The target is a metal-sensitive transcriptional repressor from the Bacteroidota/Chlorobiota group, possibly just one domain of it.

Target sequence: MIPKDLTKDIKTRLQSIKGQVEGLIKMLDEGKDPEKILLQFKAAQKGLDKAHYLLLDEAYRKALAIKISETVEACPGIVVTKTA

Starting Fv, with heavy chain (HC) and light chain (LC) each numbered sequentially: VH: EVKLHQSGAELVNPGASVKISCKAPGYSESFYSAEWVKQRPGHGLEWIGEILPRKNDANYNEKFKDKATFTADTSSNTAYMQLSSLTSDDSAVYYCAKIVLEYWGQGTTVTVSS VL: DIELTQSPSSMYASLGERVTITCKASQDIFNGLNWFQQKPGKSPKTLIYHAKKLDDGVPSRFSGSGSGQDYSLIISSLEFEDMGIYYCLQGFVGDATFGGGTKLELK

Here is the predicted structure of the unmutated complex.
């Protein structure tokens, strides 16, 4: 389950990206300068990459925590000189 | 409820550097990002940038790209901002924040002596 | 680069008065605008997010309006505790931009 603070943060970033994409469509409809459209496009991509990273980081940390817990349960107190 | 604790006020000489710390509570699962904001009297609030500590990735407002450097220590949940080549224009209150979540530090006053 | 222009830069108002503060963006920001209040000696507090959504615990006398490039913060009936500086903010992530601020003082 994703923590509430992280969920709010990711949703807020995605809402901003939604607005940026709507802006790109509007700029295309209005025939805006391609270089300005590309800058806006890059900004949206950067924002999406960050939102994706935040979710991936949370998923990885949870998977790692589960793996550590399973290892500890499998080898309680019998590993004296070996690193788990 | 989340309290961001910043380091204390700094009085520094022109041309020097200063490093401001921002510590999140150890229970905080929210140390995935930190933002920095500058406030001078009469100049309002200015967004300096953001760091993603575990990615070690920083994004700076272009105005501050040559002034500010972000680092972090994930083991202590502490973010840092270093300000270099200080001038009187750098005298301000600096906040660390998670703006969307309304988590703000108490602010750190930096005074550059003339 | 998105610029935010707040108006007025400062104003005086009486208790009970309706106050309107404006924020104009240099391009369409599709309601990606927050409003903040900063009281003297305090850190900023969120009032409005996503242009019109009232943050938890914020009095109902505050509201947001607008779309596209033009946004407003409205205080329907000014109270003494509403004195301070008000900021708009866009960009949430990456290159965020604050407006210049509006100082609201009691007359």
């Amino acid at each position: 389950m994703i923590p509430k603070d992280l969920t709010k943060d990711i949703k807020t970033r995605l809402q901003s990206i939604k607005g940026q994409v709507e802006g790109l469509i509007k700029m295309l409809d209005e025939g805006k300068d391609p270089e300005k459209i590309l800058l806006q496009f890059k900004a949206a991509q950067k924002g999406l990459d960050k939102a994706h990273y935040l979710l991936l980081d949370e998923a990885y940390r949870k998977a790692l925590a589960i793996k550590i817990s399973e290892t500890v349960e499998a080898c309680p107190g019998i590993v004296v000189t070996k690193t788990a | 409820e989340v309290k961001l604790h910043q380091s204390g006020a700094e009085l520094v000489n022109p041309g020097a550097s200063v490093k401001i710390s921002c510590k999140a509570p150890g229970y905080s699962e929210s140390f995935y990002s930190a933002e920095w904001v500058k406030q001078r009297p009469g100049h309002g609030l200015e967004w300096i940038g953001e760091i993603l500590p575990r990615k070690n990735d920083a994004n700076y407002n272009e105005k501050f790209k040559d002034k500010a450097t972000f680092t972090a220590d994930t083991s202590s949940n502490t973010a840092y901002m270093q300000l270099s080549s200080l001038t009187s224009d750098d005298s301000a209150v600096y906040y660390c924040a998670k703006i969307v979540l309304e988590y703000w530090g108490q602010g750190t006053t930096v005074t550059v002596s003339s | 680069d998105i610029e935010l222009t707040q108006s007025p830069s400062s104003m005086y108002a009486s208790l009970g008065e309706r106050v309107t503060i404006t924020c104009k963006a240099s391009q369409d920001i599709f309601n990606g605008l927050n409003w903040f209040q900063q009281k003297p000696g305090k850190s900023p507090k969120t009032l409005i997010y996503h242009a019109k959504k009232l943050d938890d615990g914020v009095p109902s006398r505050f509201s947001g309006s607008g779309s596209g490039q033009d946004y407003s913060l409205i205080i329907s009936s000014l109270e003494f505790e509403d004195m301070g500086i008000y900021y708009c903010l866009q960009g949430f992530v990456g290159d965020a931009t604050f407006g210049g601020g509006t100082k609201l003082e009691l007359k």

All structures and binding changes here are computed predictions, not measurements.

## Variant 1: HC 32, 33, 103

With HC Tyr32 to Gly, Ser33 to Arg and Tyr103 to Val, predicted binding drops sharply. The model cannot place the binder reliably. HC Tyr32 originally packs against target Leu6, Asp9 and Leu54, and both tyrosines hydrogen bond to target Asp5. Losing two aromatic anchors is a plausible cause, though the new arginine may contribute.

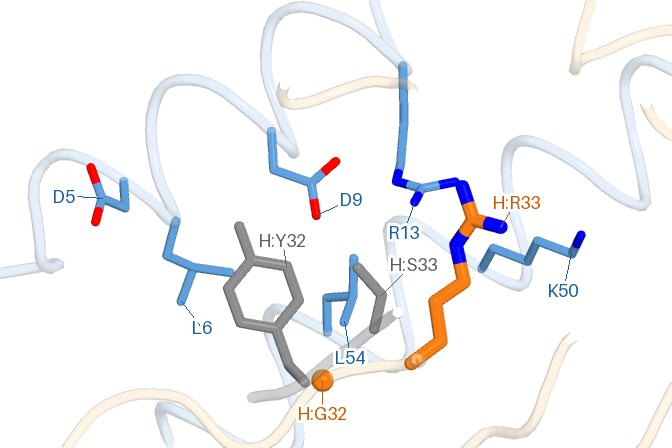
HC Tyr32 to Gly and Ser33 to Arg near target Asp5, Leu6, Asp9 and Arg13, with old side chains gray, new ones orange and target residues blue. Throughout, dashed lines are the polar contacts of just the one model drawn; the text goes by what most predictions agree on, which may be fewer bonds.

## Variant 2: HC 54, LC 30, 93

Substituting HC Arg54 to His, LC Phe30 to His and LC Val93 to Gln reduces predicted affinity. No dependable pose emerges. The original residues supply, respectively, a salt bridge to target Asp57, packing over target Gly19, Glu22 and Gly23, and packing on target Arg13. Any of these could matter.

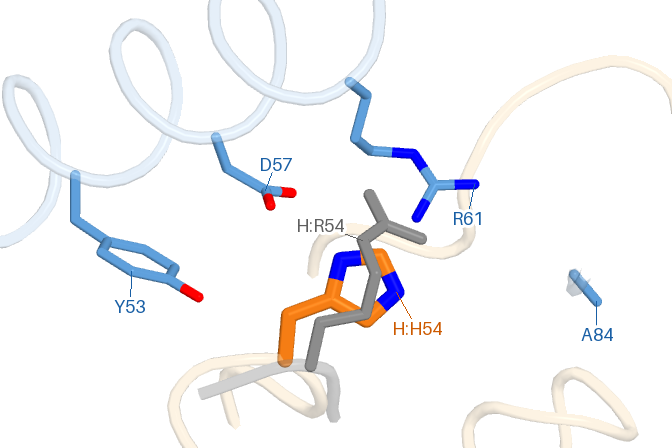
HC Arg54 to His beside target Tyr53, Asp57 and Arg61.

## Variant 3: LC 93, 94

The modelled effect of LC Val93 to Asn and Gly94 to Leu is positive. In CDR-L3, Asn93 gives up packing on target Arg13 and only grazes Gln20, while Leu94 reaches target Lys46, which glycine cannot. HC Ser33 also replaces HC Tyr32 as hydrogen-bond partner to target Asp9, so the gain may be distributed. This becomes the template.

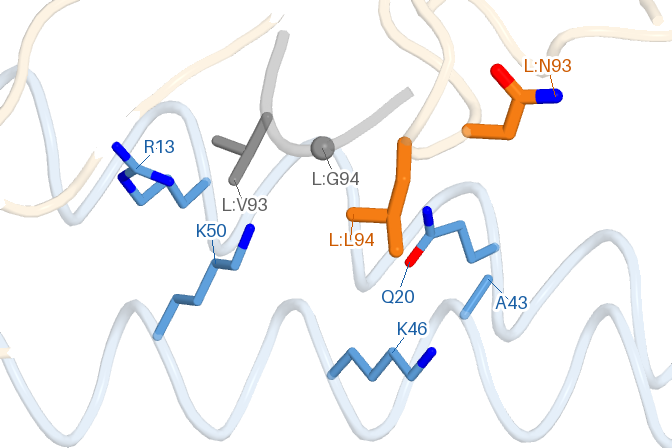
LC Val93 to Asn and Gly94 to Leu near target Arg13, Gln20 and Lys46.

## Variant 4: HC 52, LC 28, 93

When HC Leu52 to Arg, LC Asp28 to Arg and LC Asn93 to Ala go in, expected affinity falls steeply. The pose becomes uncertain. In the template, HC Leu52 rests on target Lys50 and Leu54, and LC Asp28 pairs with target Lys26. Both arginines would face lysines, suggesting charge repulsion.

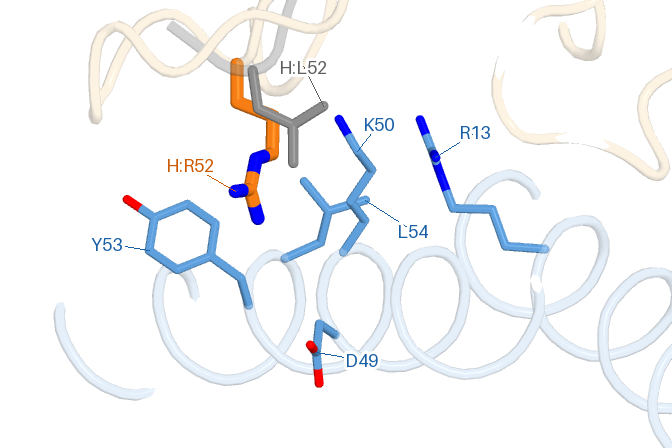
HC Leu52 to Arg near target Lys50, Tyr53 and Leu54.

## Variant 5: HC 54

Trying HC Arg54 to Leu alone lowers binding, per the model. Leucine still touches target Asp57 but cannot form arginine's salt bridge. Contacts with target Tyr53 and Arg61 also go, as does the bridge from HC Glu50 to target Lys50. Arginine's interactions apparently outweigh any repulsion from target Arg61.

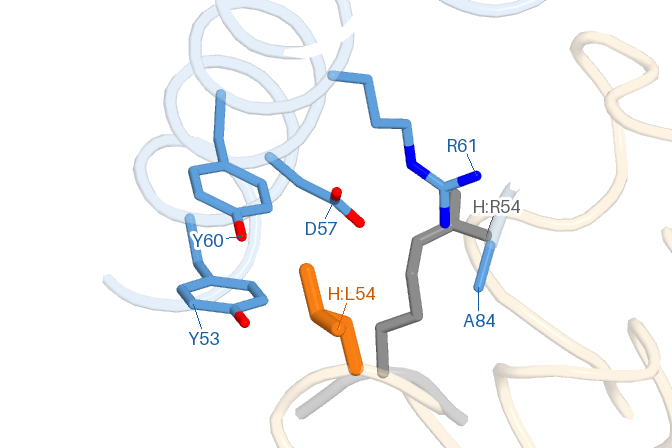
HC Arg54 to Leu beside target Tyr53, Asp57 and Arg61.

## Variant 6: HC 99, 102, LC 92

The combination of HC Ile99 to Ala, HC Glu102 to Phe and LC Phe92 to Tyr enhances predicted affinity. Two CDR-H3 positions begin touching the target: Ala99 at target Asp9, and Phe102 at target Lys8 and Thr12. LC Tyr92 keeps its ring against target Gly19 and Gln20 and adds a hydrogen bond to Gln40. HC Lys98 gains a salt bridge to target Asp5, while HC Leu101 loses its packing. Credit cannot be divided, and all three mutations join the template.

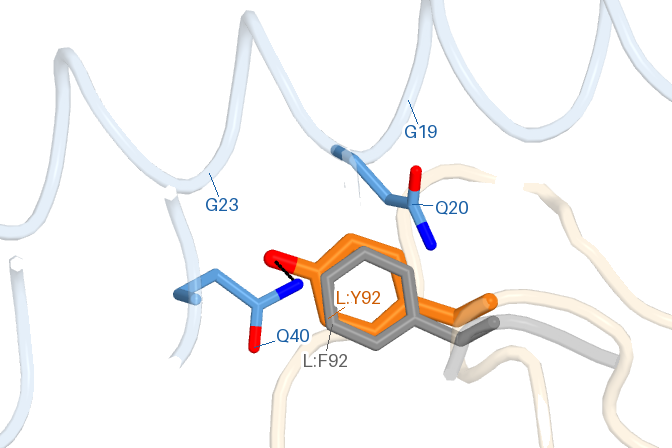
LC Phe92 to Tyr beside target Gly19, Gln20 and Gln40.

## Variant 7: LC 91, 92, 93

The computed effect of LC Gly91 to Ser, Tyr92 to Asn and Asn93 to Thr is negative. LC Ser91 still hydrogen bonds to target Ser16, and Thr93 stays peripheral. LC Asn92 makes backbone hydrogen bonds but loses the ring's packing on target Gly19, Gln20 and Gln40, the likeliest cost.

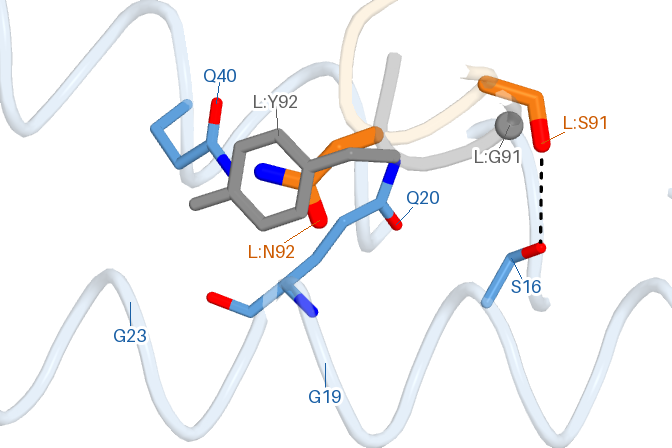
LC Gly91 to Ser and Tyr92 to Asn near target Ser16, Gly19, Gln20 and Gln40.

## Variant 8: HC 30, LC 30, 32

With HC Ser30 to Ile, LC Phe30 to Tyr and LC Gly32 to Asn, expected affinity holds steady. HC Ile30 trades a hydrogen bond to target Arg61 for packing. LC Asn32 adds hydrogen bonds to target Ser16, but LC positions 28 and 30 lose their hold on target Lys26. Gains and losses may cancel, and the template stays.

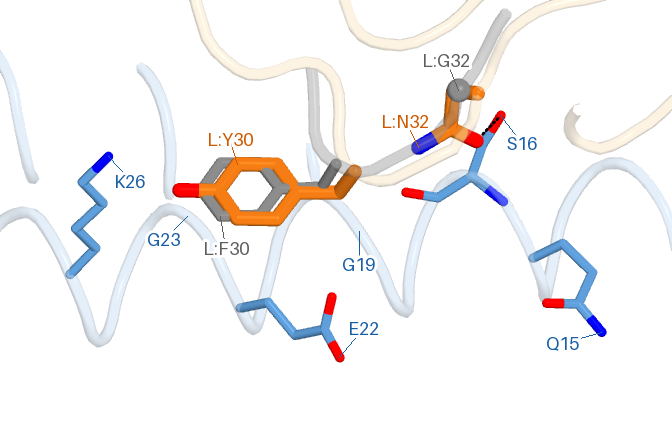
LC Phe30 to Tyr and Gly32 to Asn near target Ser16, Gly19, Glu22 and Lys26.

## Variant 9: HC 100

Trying HC Val100 to Ser leaves binding about level, per the model. Valine packs on target Asp9, Thr12 and Arg13. Serine keeps Thr12 and hydrogen bonds to Asp9, seemingly an even trade. The template retains valine.

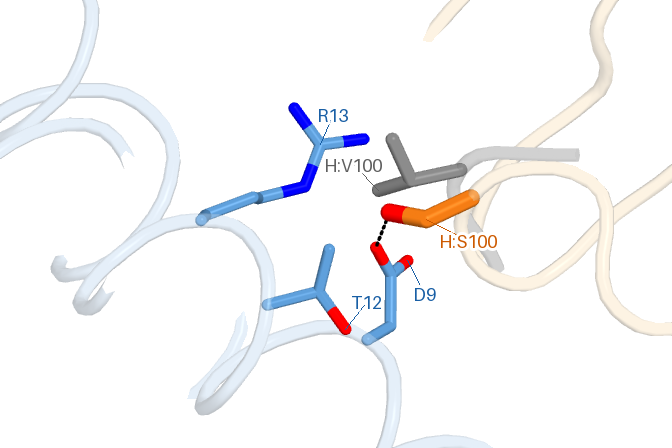
HC Val100 to Ser beside target Asp9, Thr12 and Arg13.

## Variant 10: LC 32, 55, 94

Substituting LC Gly32 to Asn, Asp55 to Glu and Leu94 to Glu enhances predicted affinity. LC Asn32 hydrogen bonds to the target Ser16 backbone, and LC Glu55 preserves a salt bridge to target Lys8. LC Glu94 replaces packing on target Ala43 and Lys46 with salt bridges to Lys46 and Lys50. That charge match is the likeliest driver, although it is not isolated. All three enter the template.

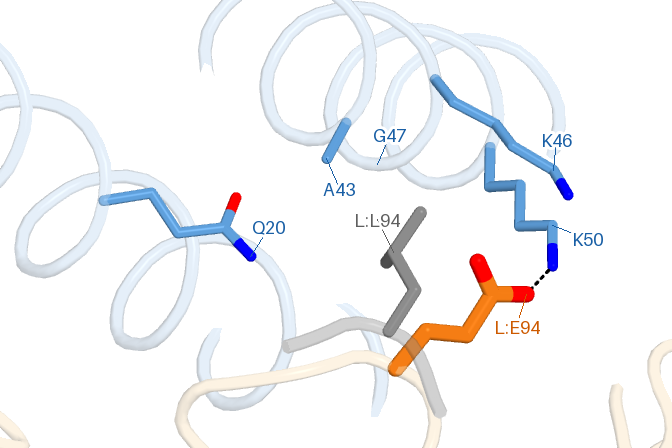
LC Leu94 to Glu near target Ala43, Lys46 and Lys50.

## Variant 11: LC 28, 32, 92

The modelled effect of LC Asp28 to Tyr, Asn32 to Thr and Tyr92 to Phe is negative. Mere packing replaces both the salt bridge to target Lys26 and the hydrogen bond to target Ser16. LC Phe92 keeps the ring contacts, which points toward the two polar losses.

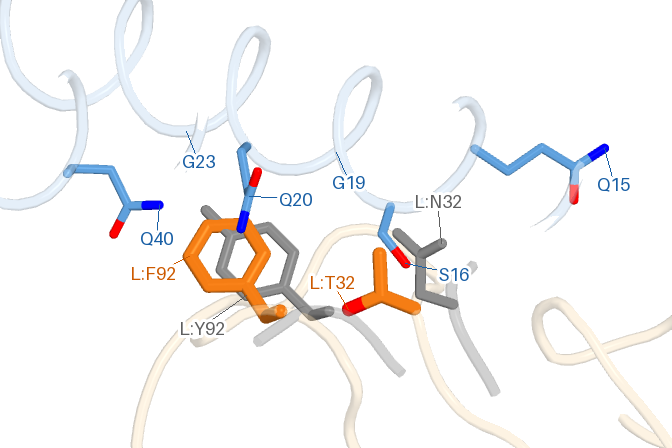
LC Asn32 to Thr and Tyr92 to Phe near target Ser16, Gly19 and Gln20.

## Variant 12: HC 35, LC 92, 94

Once HC Glu35 to Arg, LC Tyr92 to Val and LC Glu94 to Ala are introduced, expected affinity falls sharply. LC Val92 no longer reaches target Gly19 or Gln20, and LC Ala94 forfeits both lysine bridges. HC Arg35 just swaps one like-charged neighbour, target Asp9, for another, Arg13. The damage is probably shared.

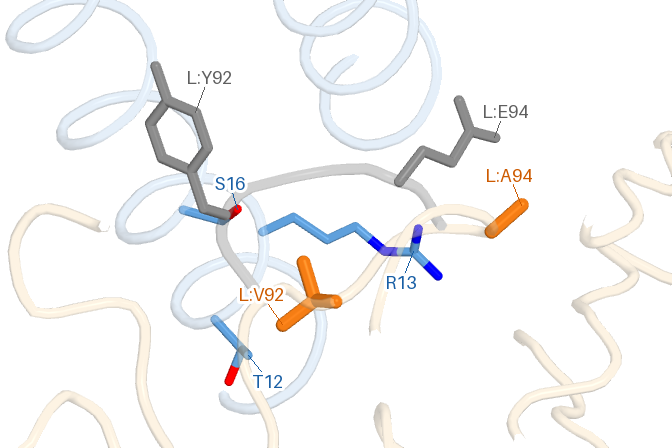
LC Tyr92 to Val and Glu94 to Ala near target Thr12, Arg13 and Ser16, with the old binder laid onto the new pose.

## Variant 13: HC 29, 30, LC 30

With HC Glu29 to Ser, HC Ser30 to Ile and LC Phe30 to Tyr, modelled binding barely moves. HC Ser29 removes a negative charge near target Asp5, but HC Ile30 loses the hydrogen bond to target Arg61. LC Tyr30 packs as phenylalanine does, though LC Asp28 again loses its bridge to target Lys26. These changes may balance, and none is kept.

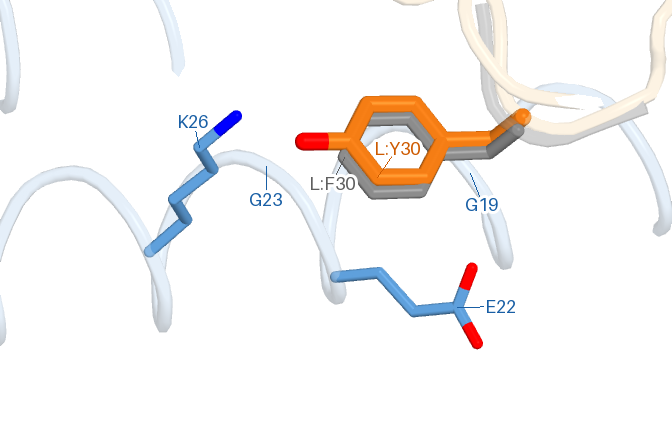
LC Phe30 to Tyr beside target Gly19, Glu22, Gly23 and Lys26.

## Variant 14: HC 33, 59, LC 28

Substituting HC Ser33 to Asn, HC Asn59 to Glu and LC Asp28 to Thr reduces predicted affinity. HC Glu59 gains salt bridges to target Lys46 and Lys50, but the other mutations remove the hydrogen bond to target Asp9 and the bridge to target Lys26. Another acid may add little where LC Glu94 already pairs with both lysines.

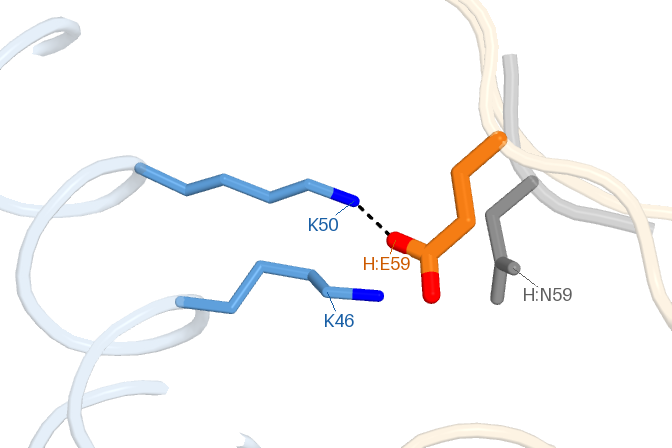
HC Asn59 to Glu beside target Lys46 and Lys50.

## Variant 15: HC 100

The computed effect of HC Val100 to Lys is positive. Like valine, lysine packs on target Asp9, Thr12 and Arg13. It also brings a like charge near Arg13, and HC Ser30 loses its hydrogen bond to target Arg61. Attraction to Asp9 is conceivable, but no salt bridge appears, so the contacts leave the gain unexplained. Lysine joins the template.

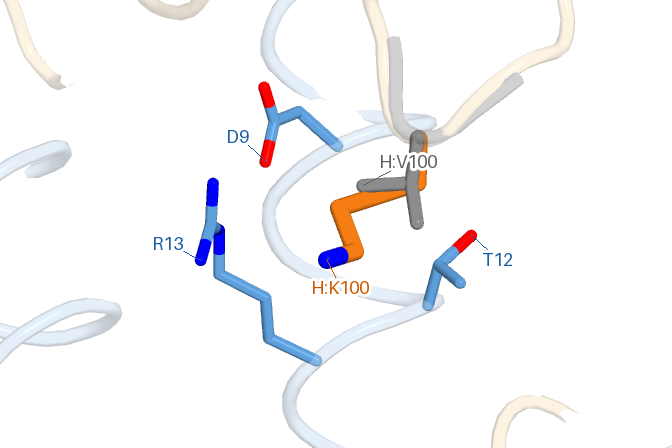
HC Val100 to Lys beside target Asp9, Thr12 and Arg13.

## Variant 16: LC 91

When LC Gly91 to Leu is introduced, expected affinity holds steady. This position hydrogen bonds to target Ser16 through its backbone, which leucine also does, probably explaining the tolerance. The template keeps glycine.

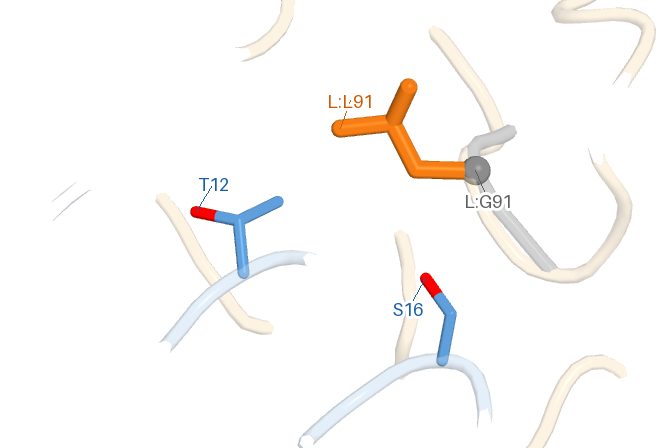
LC Gly91 to Leu near target Thr12 and Ser16.

## Variant 17: HC 52

Trying HC Leu52 to Gly cuts binding sharply, per the model. Packing on target Lys50 all but vanishes and the pose shifts. HC Tyr32 loses target Leu6 and Glu58, and HC Ser33 loses target Asp9. New contacts from HC Tyr27 and Ser28 do not compensate. Leucine's bulk seems to hold the heavy chain in register.

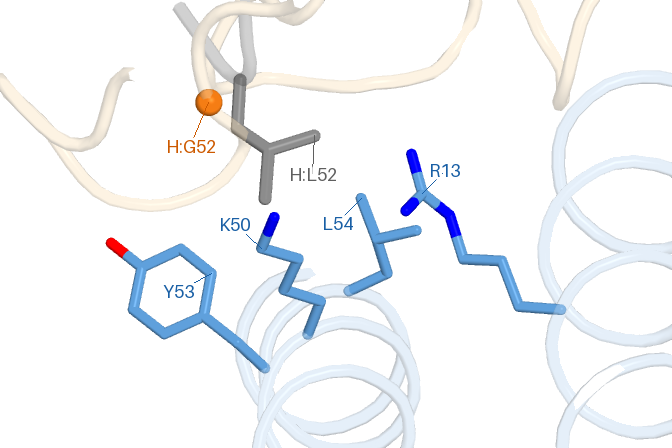
HC Leu52 to Gly near target Arg13, Lys50, Tyr53 and Leu54.

## What the target wants

Variant 15 is the best design, with a confidently modelled interface and far better predicted binding than the start. It carries HC Ala99, Lys100 and Phe102, plus LC Asn32, Glu55, Tyr92, Asn93 and Glu94.

Final sequence: VH: EVKLHQSGAELVNPGASVKISCKAPGYSESFYSAEWVKQRPGHGLEWIGEILPRKNDANYNEKFKDKATFTADTSSNTAYMQLSSLTSDDSAVYYCAKAKLFYWGQGTTVTVSS VL: DIELTQSPSSMYASLGERVTITCKASQDIFNNLNWFQQKPGKSPKTLIYHAKKLEDGVPSRFSGSGSGQDYSLIISSLEFEDMGIYYCLQGYNEDATFGGGTKLELK

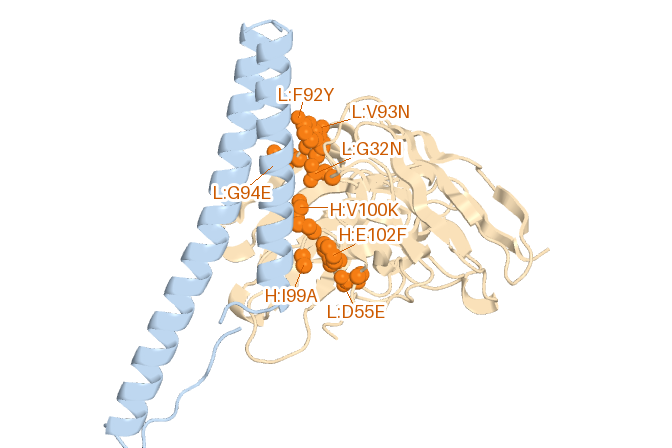
The final complex, with the target pale blue, the binder pale orange and side chains that differ from the start as orange spheres.

Single mutations give the firmest evidence. The predictions favor hydrophobic bulk at HC 52 against target Lys50, arginine at HC 54 for target Asp57, and lysine over valine at HC 100.

Combined mutations suggest matching the target's charges elsewhere too, with acids at LC 94 for target Lys46 and Lys50, and at LC 28 for target Lys26. The retained HC Glu50 and LC Glu55 likewise pair with basic residues. Rings appear to suit LC 30 and 92, where target Gly19 and Gly23 leave the helix surface open, and HC 32, 102 and 103, around target Asp5, Leu6 and Lys8. Small hydrogen-bonding side chains fit HC 33 and LC 32, facing target Asp9 and Ser16.

The predictions argue against shrinking the aromatic anchors or HC Leu52, pointing arginine at the target's lysines, and giving up established salt bridges for packing alone.